Nanobody design against an NlpC/P60 domain-containing protein from Priestia koreensis

The starting design is a 116-residue nanobody that sits on loops and short helices of this Priestia koreensis protein, using all three CDRs.

Target sequence: MSTETLKNLGSPVPVSDMQPGDLVFFDTYKKDGHVGIYAGNGKFLECQGKTGVYIADMSKGYFQRKFNGRVRRI

Starting design: EVQLVESGGGLVQAGGSLGLSCSASGLNFRFNVLGWYRQAPGKQREFVARIEYDGTTNYADTVKGRFTISRDNAKNTVYLQMNSLKPEDTAVYYCSSRFGRDLHYWGQGTLVTVSS

Numbering runs sequentially along each chain, without an antibody scheme. All structures here are predicted, and every effect on binding is computed rather than measured.

In the binder's CDR3, Phe99 rests on target Met18, Gly42, Met58 and Phe67, Arg101 forms a salt bridge with target Asp17, and Asp102 hydrogen-bonds to target Tyr38 and the Asn41 backbone. CDR1 lies along target Gln64 and Phe67 to Gly69, while Tyr53 of CDR2 meets target Val15. Mutations always refer to the binder, and each trial is compared with the current lead, initially the starting design.

Trial 1. Val33Tyr, Tyr53Ile, Arg101Asn and Asp102Tyr are flagged as sharply down in predicted affinity. No reliable pose emerges. Asn101 cannot keep the salt bridge to target Asp17, and Tyr102 puts a bulky ring where aspartate bonded to target Tyr38 and Asn41. Contacts with target Val15 and Ser16 are also at stake, so no single mutation can be blamed.

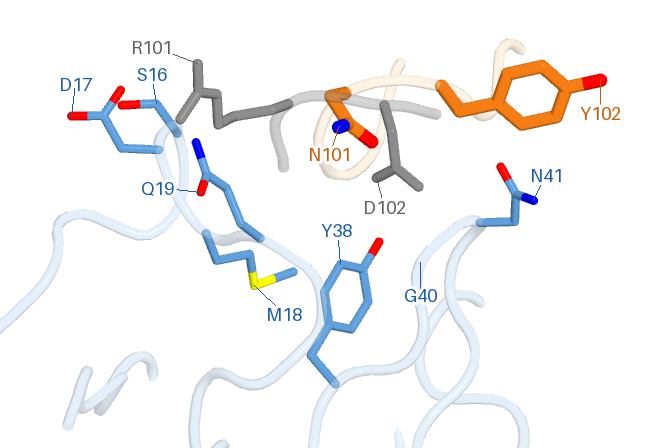
Arg101Asn and Asp102Tyr near target Asp17, Gln19, Tyr38 and Asn41, with old side chains gray, new ones orange and target residues blue. Dashes in these pictures mark polar contacts in a single prediction; the text counts only contacts that most of the models share.

Trial 2. Phe99Arg with Arg101Tyr, against the current lead, is predicted to be far weaker. The binder cannot be placed with confidence. A charge on the greasy patch of target Met18, Met58 and Phe67 is probably costly, as is removing the charge that paired with target Asp17.

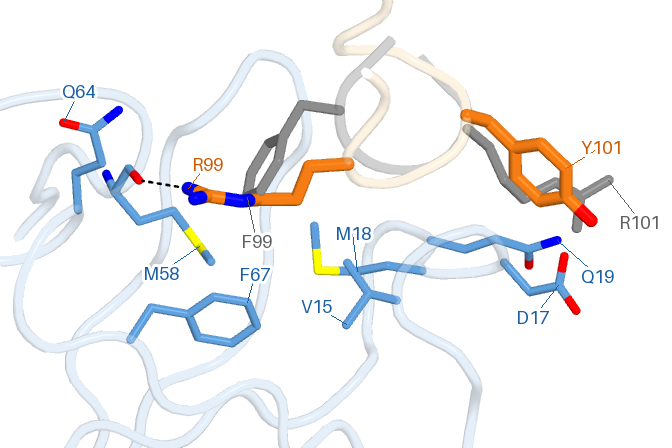
Phe99Arg and Arg101Tyr near target Asp17, Met18, Met58 and Phe67.

Trial 3. On a computed first look, Phe99Trp with Asp102Leu seems to hurt binding badly. The pose becomes uncertain. Tryptophan may be too large for the space by target Met18 and Phe67, and leucine has no side-chain oxygen to bond with target Tyr38 or Asn41.

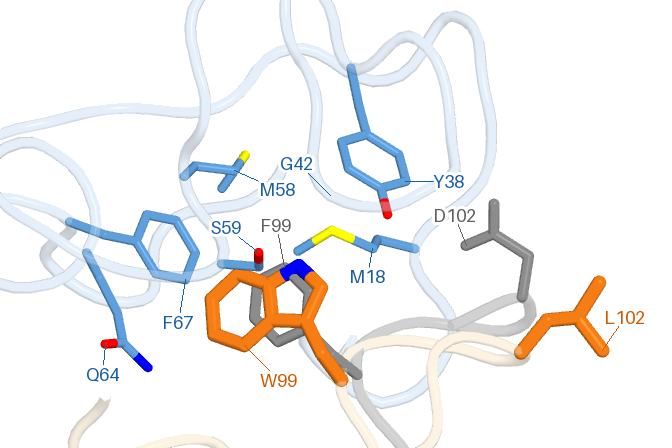
Phe99Trp and Asp102Leu near target Met18, Tyr38, Met58 and Phe67.

Trial 4. After Leu103Phe, the modelled interface is plausibly as stable as before. Leucine touched target Asn41, and the ring also reaches Gly42 and Ser59. Binder Phe99 and Tyr105 gain contact with Ser59 too. However, binder Val33 leaves target Ser16, and the Arg101 and Asp102 hydrogen bonds to target Met18 and Tyr38, respectively, disappear. Gains and losses appear to cancel, and the mutation is not kept.

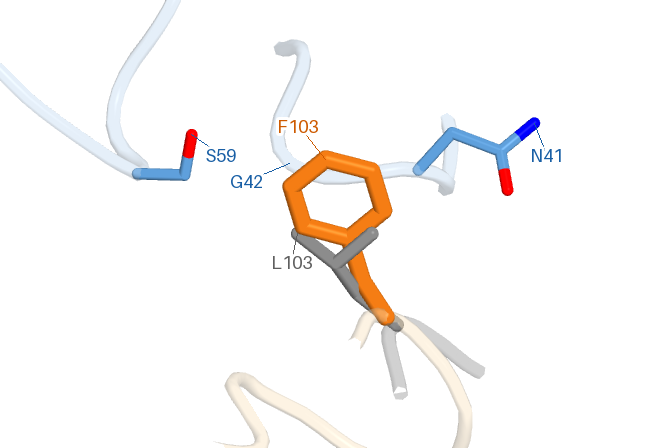
Leu103Phe near target Asn41, Gly42 and Ser59.

Trial 5. Arg30Gly, Thr56Ser, Gly100Asn and Asp102Ala send predicted affinity steeply down. No dependable pose remains. The mutations remove the side chains that bonded to target Phe67, Tyr38 and Asn41, and add bulk where Gly100 skimmed target Val15, Ser16 and Met18. Thr56 had no stable contact to lose.

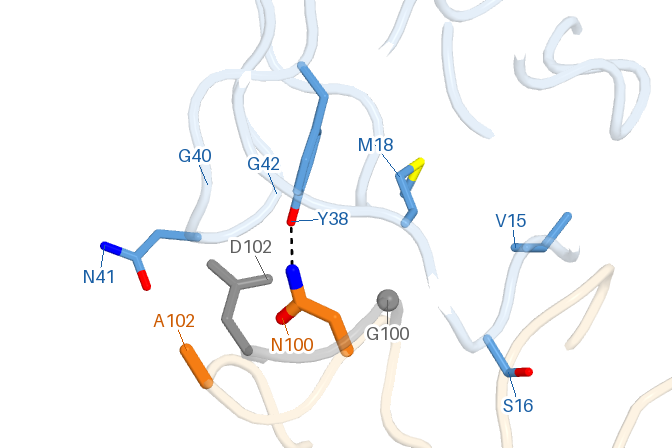
Gly100Asn and Asp102Ala near target Met18, Tyr38 and Asn41.

Trial 6. Tyr53Thr, Arg98Ser, Phe99Val and Gly100Leu give a design computed to bind far more weakly than the current lead. Its placement is unresolved. The shorter residues at 53 and 98 probably cannot reach the backbone of target Val15 and Ser16. Valine would cover less of the hydrophobic patch, and leucine may crowd target Met18.

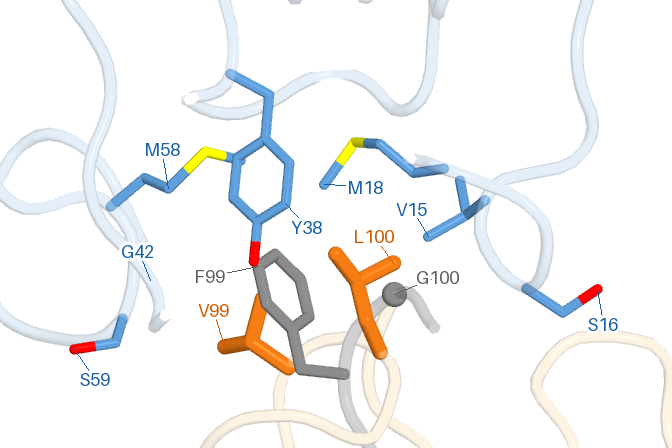
Phe99Val and Gly100Leu near target Val15, Met18, Tyr38 and Met58.

Trial 7. Asp54Arg seems to help predicted binding. The CDR2 aspartate had no lasting contact, whereas arginine grazes target Pro14, and binder Tyr53 now also rests on target Ser16. The charge reversal might suit a surface carrying Asp17, but such light contacts do not fully explain the gain. This design becomes the current lead.

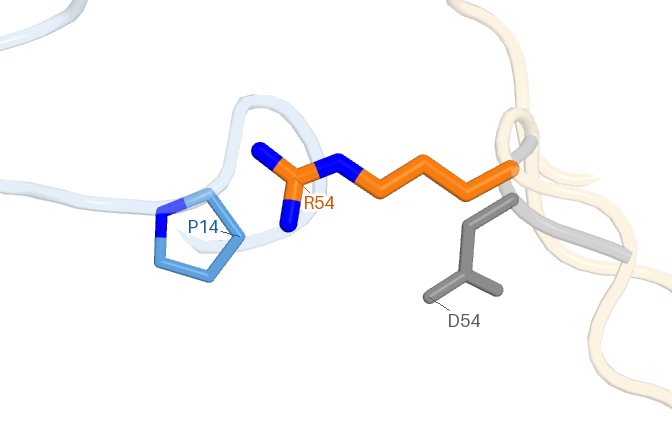
Asp54Arg near target Pro14.

Trial 8. With Asn28Leu and Phe99Ile, the predicted interface is plausibly less stable. Leu28 adds target Phe67 to the existing Gln64 contact, and binder Asp102 settles against target Tyr38. But Ile99 only brushes target Met18, where phenylalanine spanned the whole hydrophobic patch, and binder Tyr53 loses target Val15 and Ser16. The lost packing likely outweighs the additions, and neither mutation is kept.

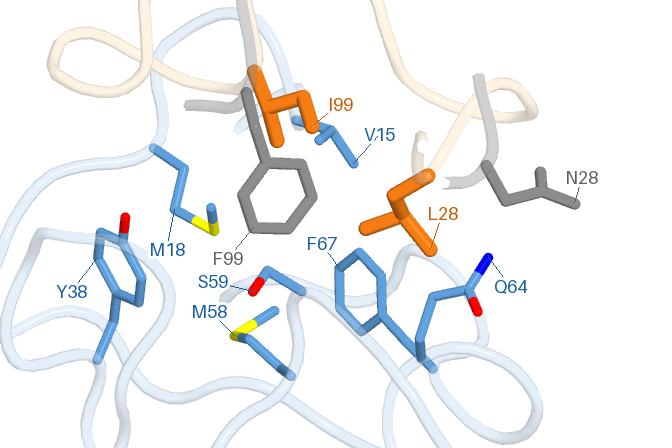
Phe99Ile and Asn28Leu near target Met18, Met58, Gln64 and Phe67.

Trial 9. Phe31Tyr, Gly100Ala, Leu103Phe and Tyr105His are flagged as up in predicted affinity. Tyr31 keeps a ring on target Val15 and Phe67 and adds hydrogen bonds to the Asn68 and Gly69 backbone. Ala100 turns a glancing approach into packing on target Met18 and Tyr38, and binder Phe99 also gains Tyr38. Phe103 again extends to target Gly42 and Ser59, while position 105 makes no steady contact before or after. The credit cannot be divided, and all four carry forward.

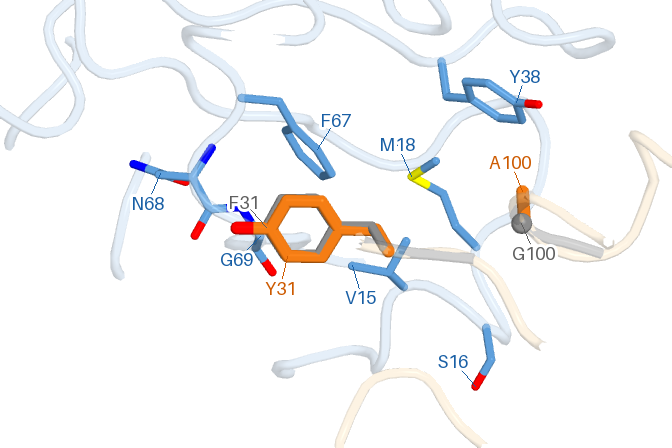
Phe31Tyr and Gly100Ala near target Met18, Tyr38, Asn68 and Gly69.

Trial 10. Arg30Phe, Tyr31Phe, Tyr53Phe and Asp102Arg come out far weaker than the current lead in predicted binding. There is no trustworthy pose. Both tyrosines lose hydroxyls that can bond to the target backbone, and a long cation replaces the aspartate fitted against target Tyr38, Gly40 and Asn41. Arg30 was only brushing the target, so it had less to lose.

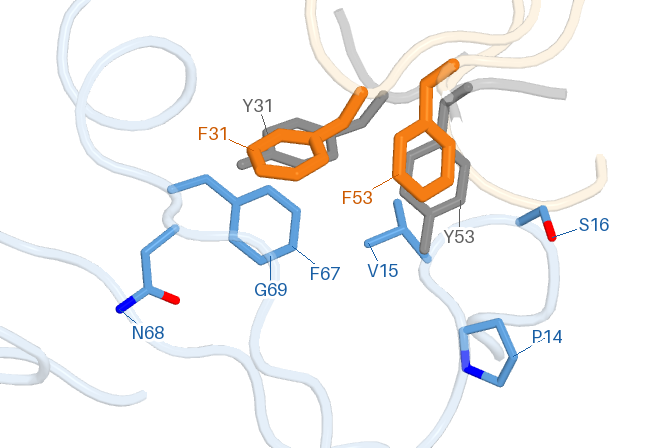
Tyr31Phe and Tyr53Phe near target Val15, Ser16, Asn68 and Gly69.

Trial 11. Leu27Phe with Tyr31Trp seems neutral for predicted binding. Phe27 stays peripheral, grazing target Lys60 as well as Ser59. Trp31 lies across target Val15 and Phe67 to Gly69 without tyrosine's hydrogen bonds, so its larger ring may make up for them. The current lead stays.

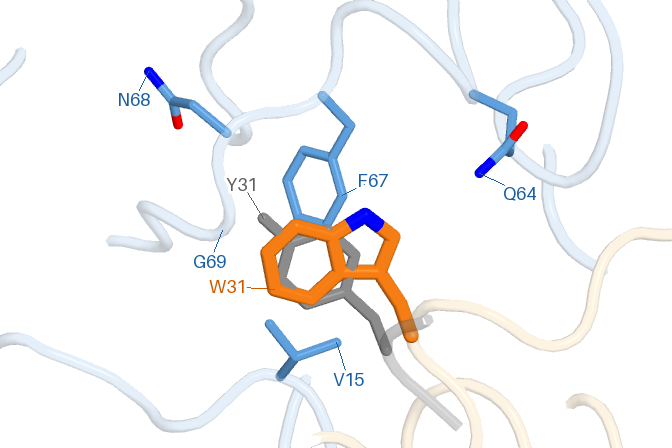
Tyr31Trp near target Val15, Phe67, Asn68 and Gly69.

Trial 12. Following Gly26Glu, Asn28Glu, Arg98Tyr and Ala100Ile, the modelled interface is plausibly much less stable. No clear pose is found. Tyr98 may miss arginine's bond to the target Ser16 backbone, and branched Ile100 may not fit against target Met18 and Tyr38. The role of the new glutamates near target Lys60 and Gln64 is unclear.

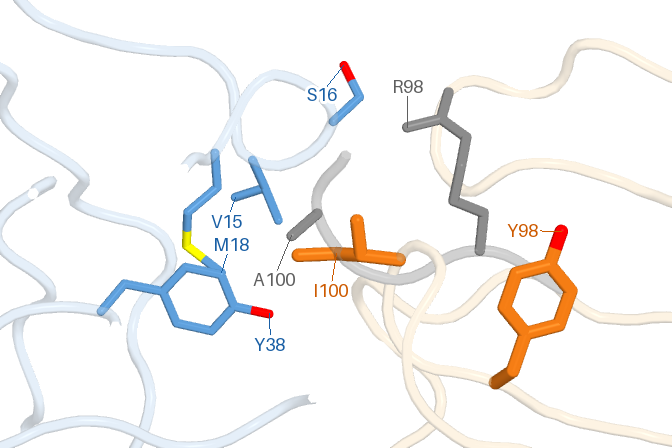
Ala100Ile and Arg98Tyr near target Ser16, Met18 and Tyr38.

Trial 13. Tyr31Phe with Ala100Asn takes predicted affinity far down. The binder has no settled position. Phe31 cannot bond to target Asn68 and Gly69, but earlier designs docked with it. Suspicion therefore falls more on the larger, polar Asn100 beside target Met18 and Tyr38.

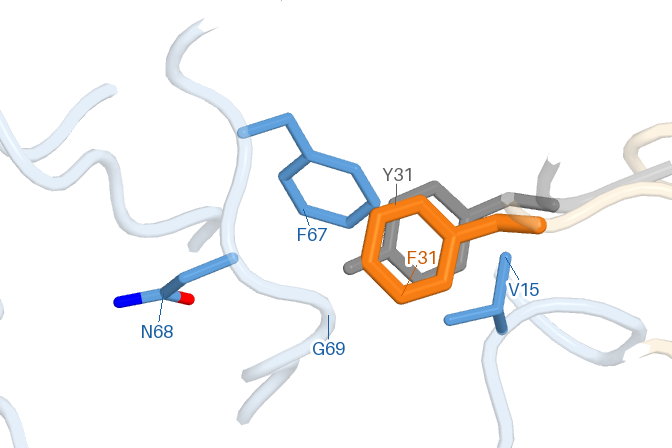
Tyr31Phe near target Val15, Phe67, Asn68 and Gly69.

Trial 14. Asn28Ser with Glu52Tyr is predicted to bind more strongly than the current lead. Ser28 keeps the packing on target Gln64 and adds a hydrogen bond to it. Tyr52 rests on target Ser16, which glutamate hardly reached, while binder Tyr53 gives up that contact. Either mutation may contribute, and both carry forward.

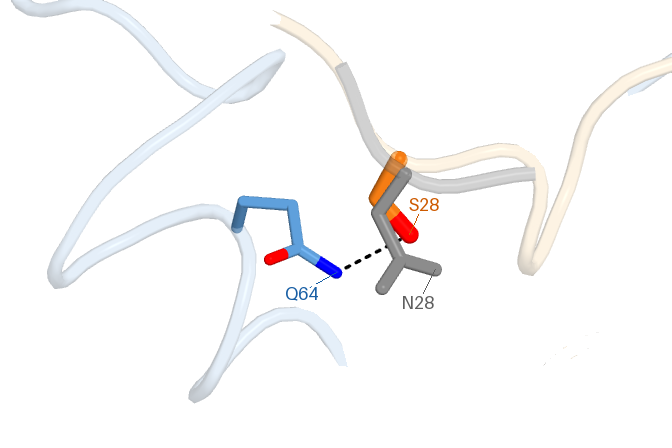
Asn28Ser near target Gln64.

Trial 15. Ala100Tyr seems to hurt predicted binding severely. This mutation alone is enough to leave the pose uncertain. Alanine's methyl already lies against target Met18 and Tyr38, so there is probably no room for a ring.

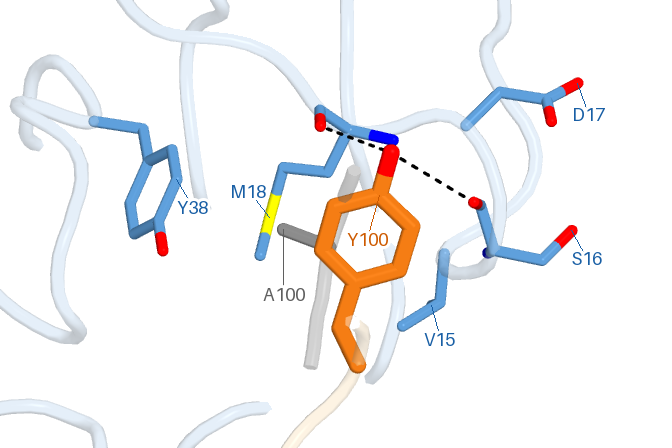
Ala100Tyr near target Ser16, Met18 and Tyr38.

Trial 16. After Ala100Asn, the computed interface is plausibly far less stable. Again no reliable pose appears. Even a modest amide seems too large or too polar beside target Met18 and Tyr38, which could account for trials 5 and 13 as well.

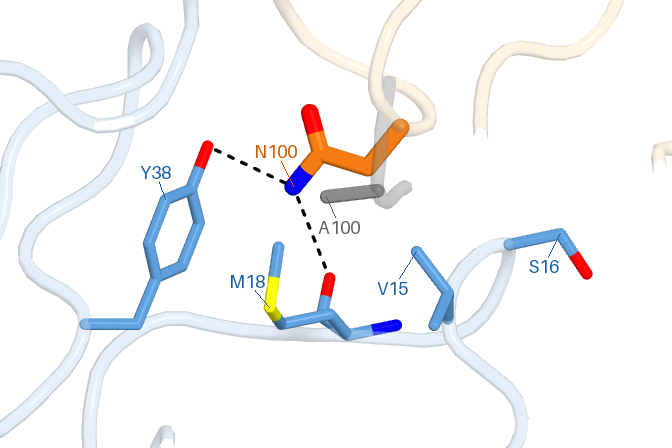
Ala100Asn near target Val15, Met18 and Tyr38.

Trial 17. Ser28Phe, Tyr31Phe, Phe99Leu and Asp102Glu are flagged as steeply down in predicted affinity. The complex is no longer confidently modelled. Hydroxyls near target Gln64, Asn68 and Gly69 are removed, and leucine replaces the ring on the hydrophobic patch. Glutamate keeps the charge but may overshoot target Tyr38 and Asn41. These effects cannot be separated.

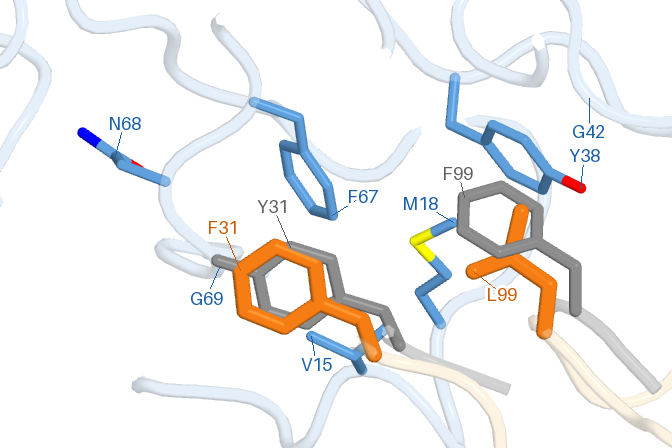
Tyr31Phe and Phe99Leu near target Met18, Phe67, Asn68 and Gly69.

The best design overall comes from trial 14 and carries Asn28Ser, Phe31Tyr, Glu52Tyr, Asp54Arg, Gly100Ala, Leu103Phe and Tyr105His. It has a confidently modelled interface and is predicted to bind far better than the starting design.

Final design: EVQLVESGGGLVQAGGSLGLSCSASGLSFRYNVLGWYRQAPGKQREFVARIYYRGTTNYADTVKGRFTISRDNAKNTVYLQMNSLKPEDTAVYYCSSRFARDFHHWGQGTLVTVSS

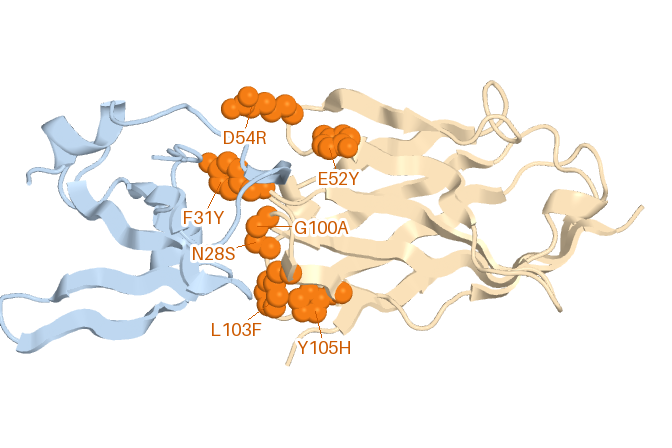
The whole final complex, with the target pale blue, the binder pale orange and side chains that differ from the start as orange spheres.

The predictions favor a binder whose CDR3 carries the interface. That means phenylalanine at 99 on the target's Met18, Met58 and Phe67 patch, a tiny residue at 100, arginine at 101 for target Asp17, and aspartate at 102 for target Tyr38 and Asn41. Arg98 and Tyr53 supply bonds to the backbone of target Ser16 and Val15. Every design that replaces binder residue 53, 98, 99, 101 or 102 fares worse, though always with other mutations present.

Around this core, the predictions favor an aromatic residue at binder position 31 over target Val15 and Phe67 to Gly69, and arginine at 54. Ser28 and Tyr52 are favored as a pair, while 103 accepts leucine or phenylalanine. The clearest thing to avoid is a side chain larger than alanine at 100. Giving up the phenylalanine at 99 or the charges at 101 and 102 also looks risky.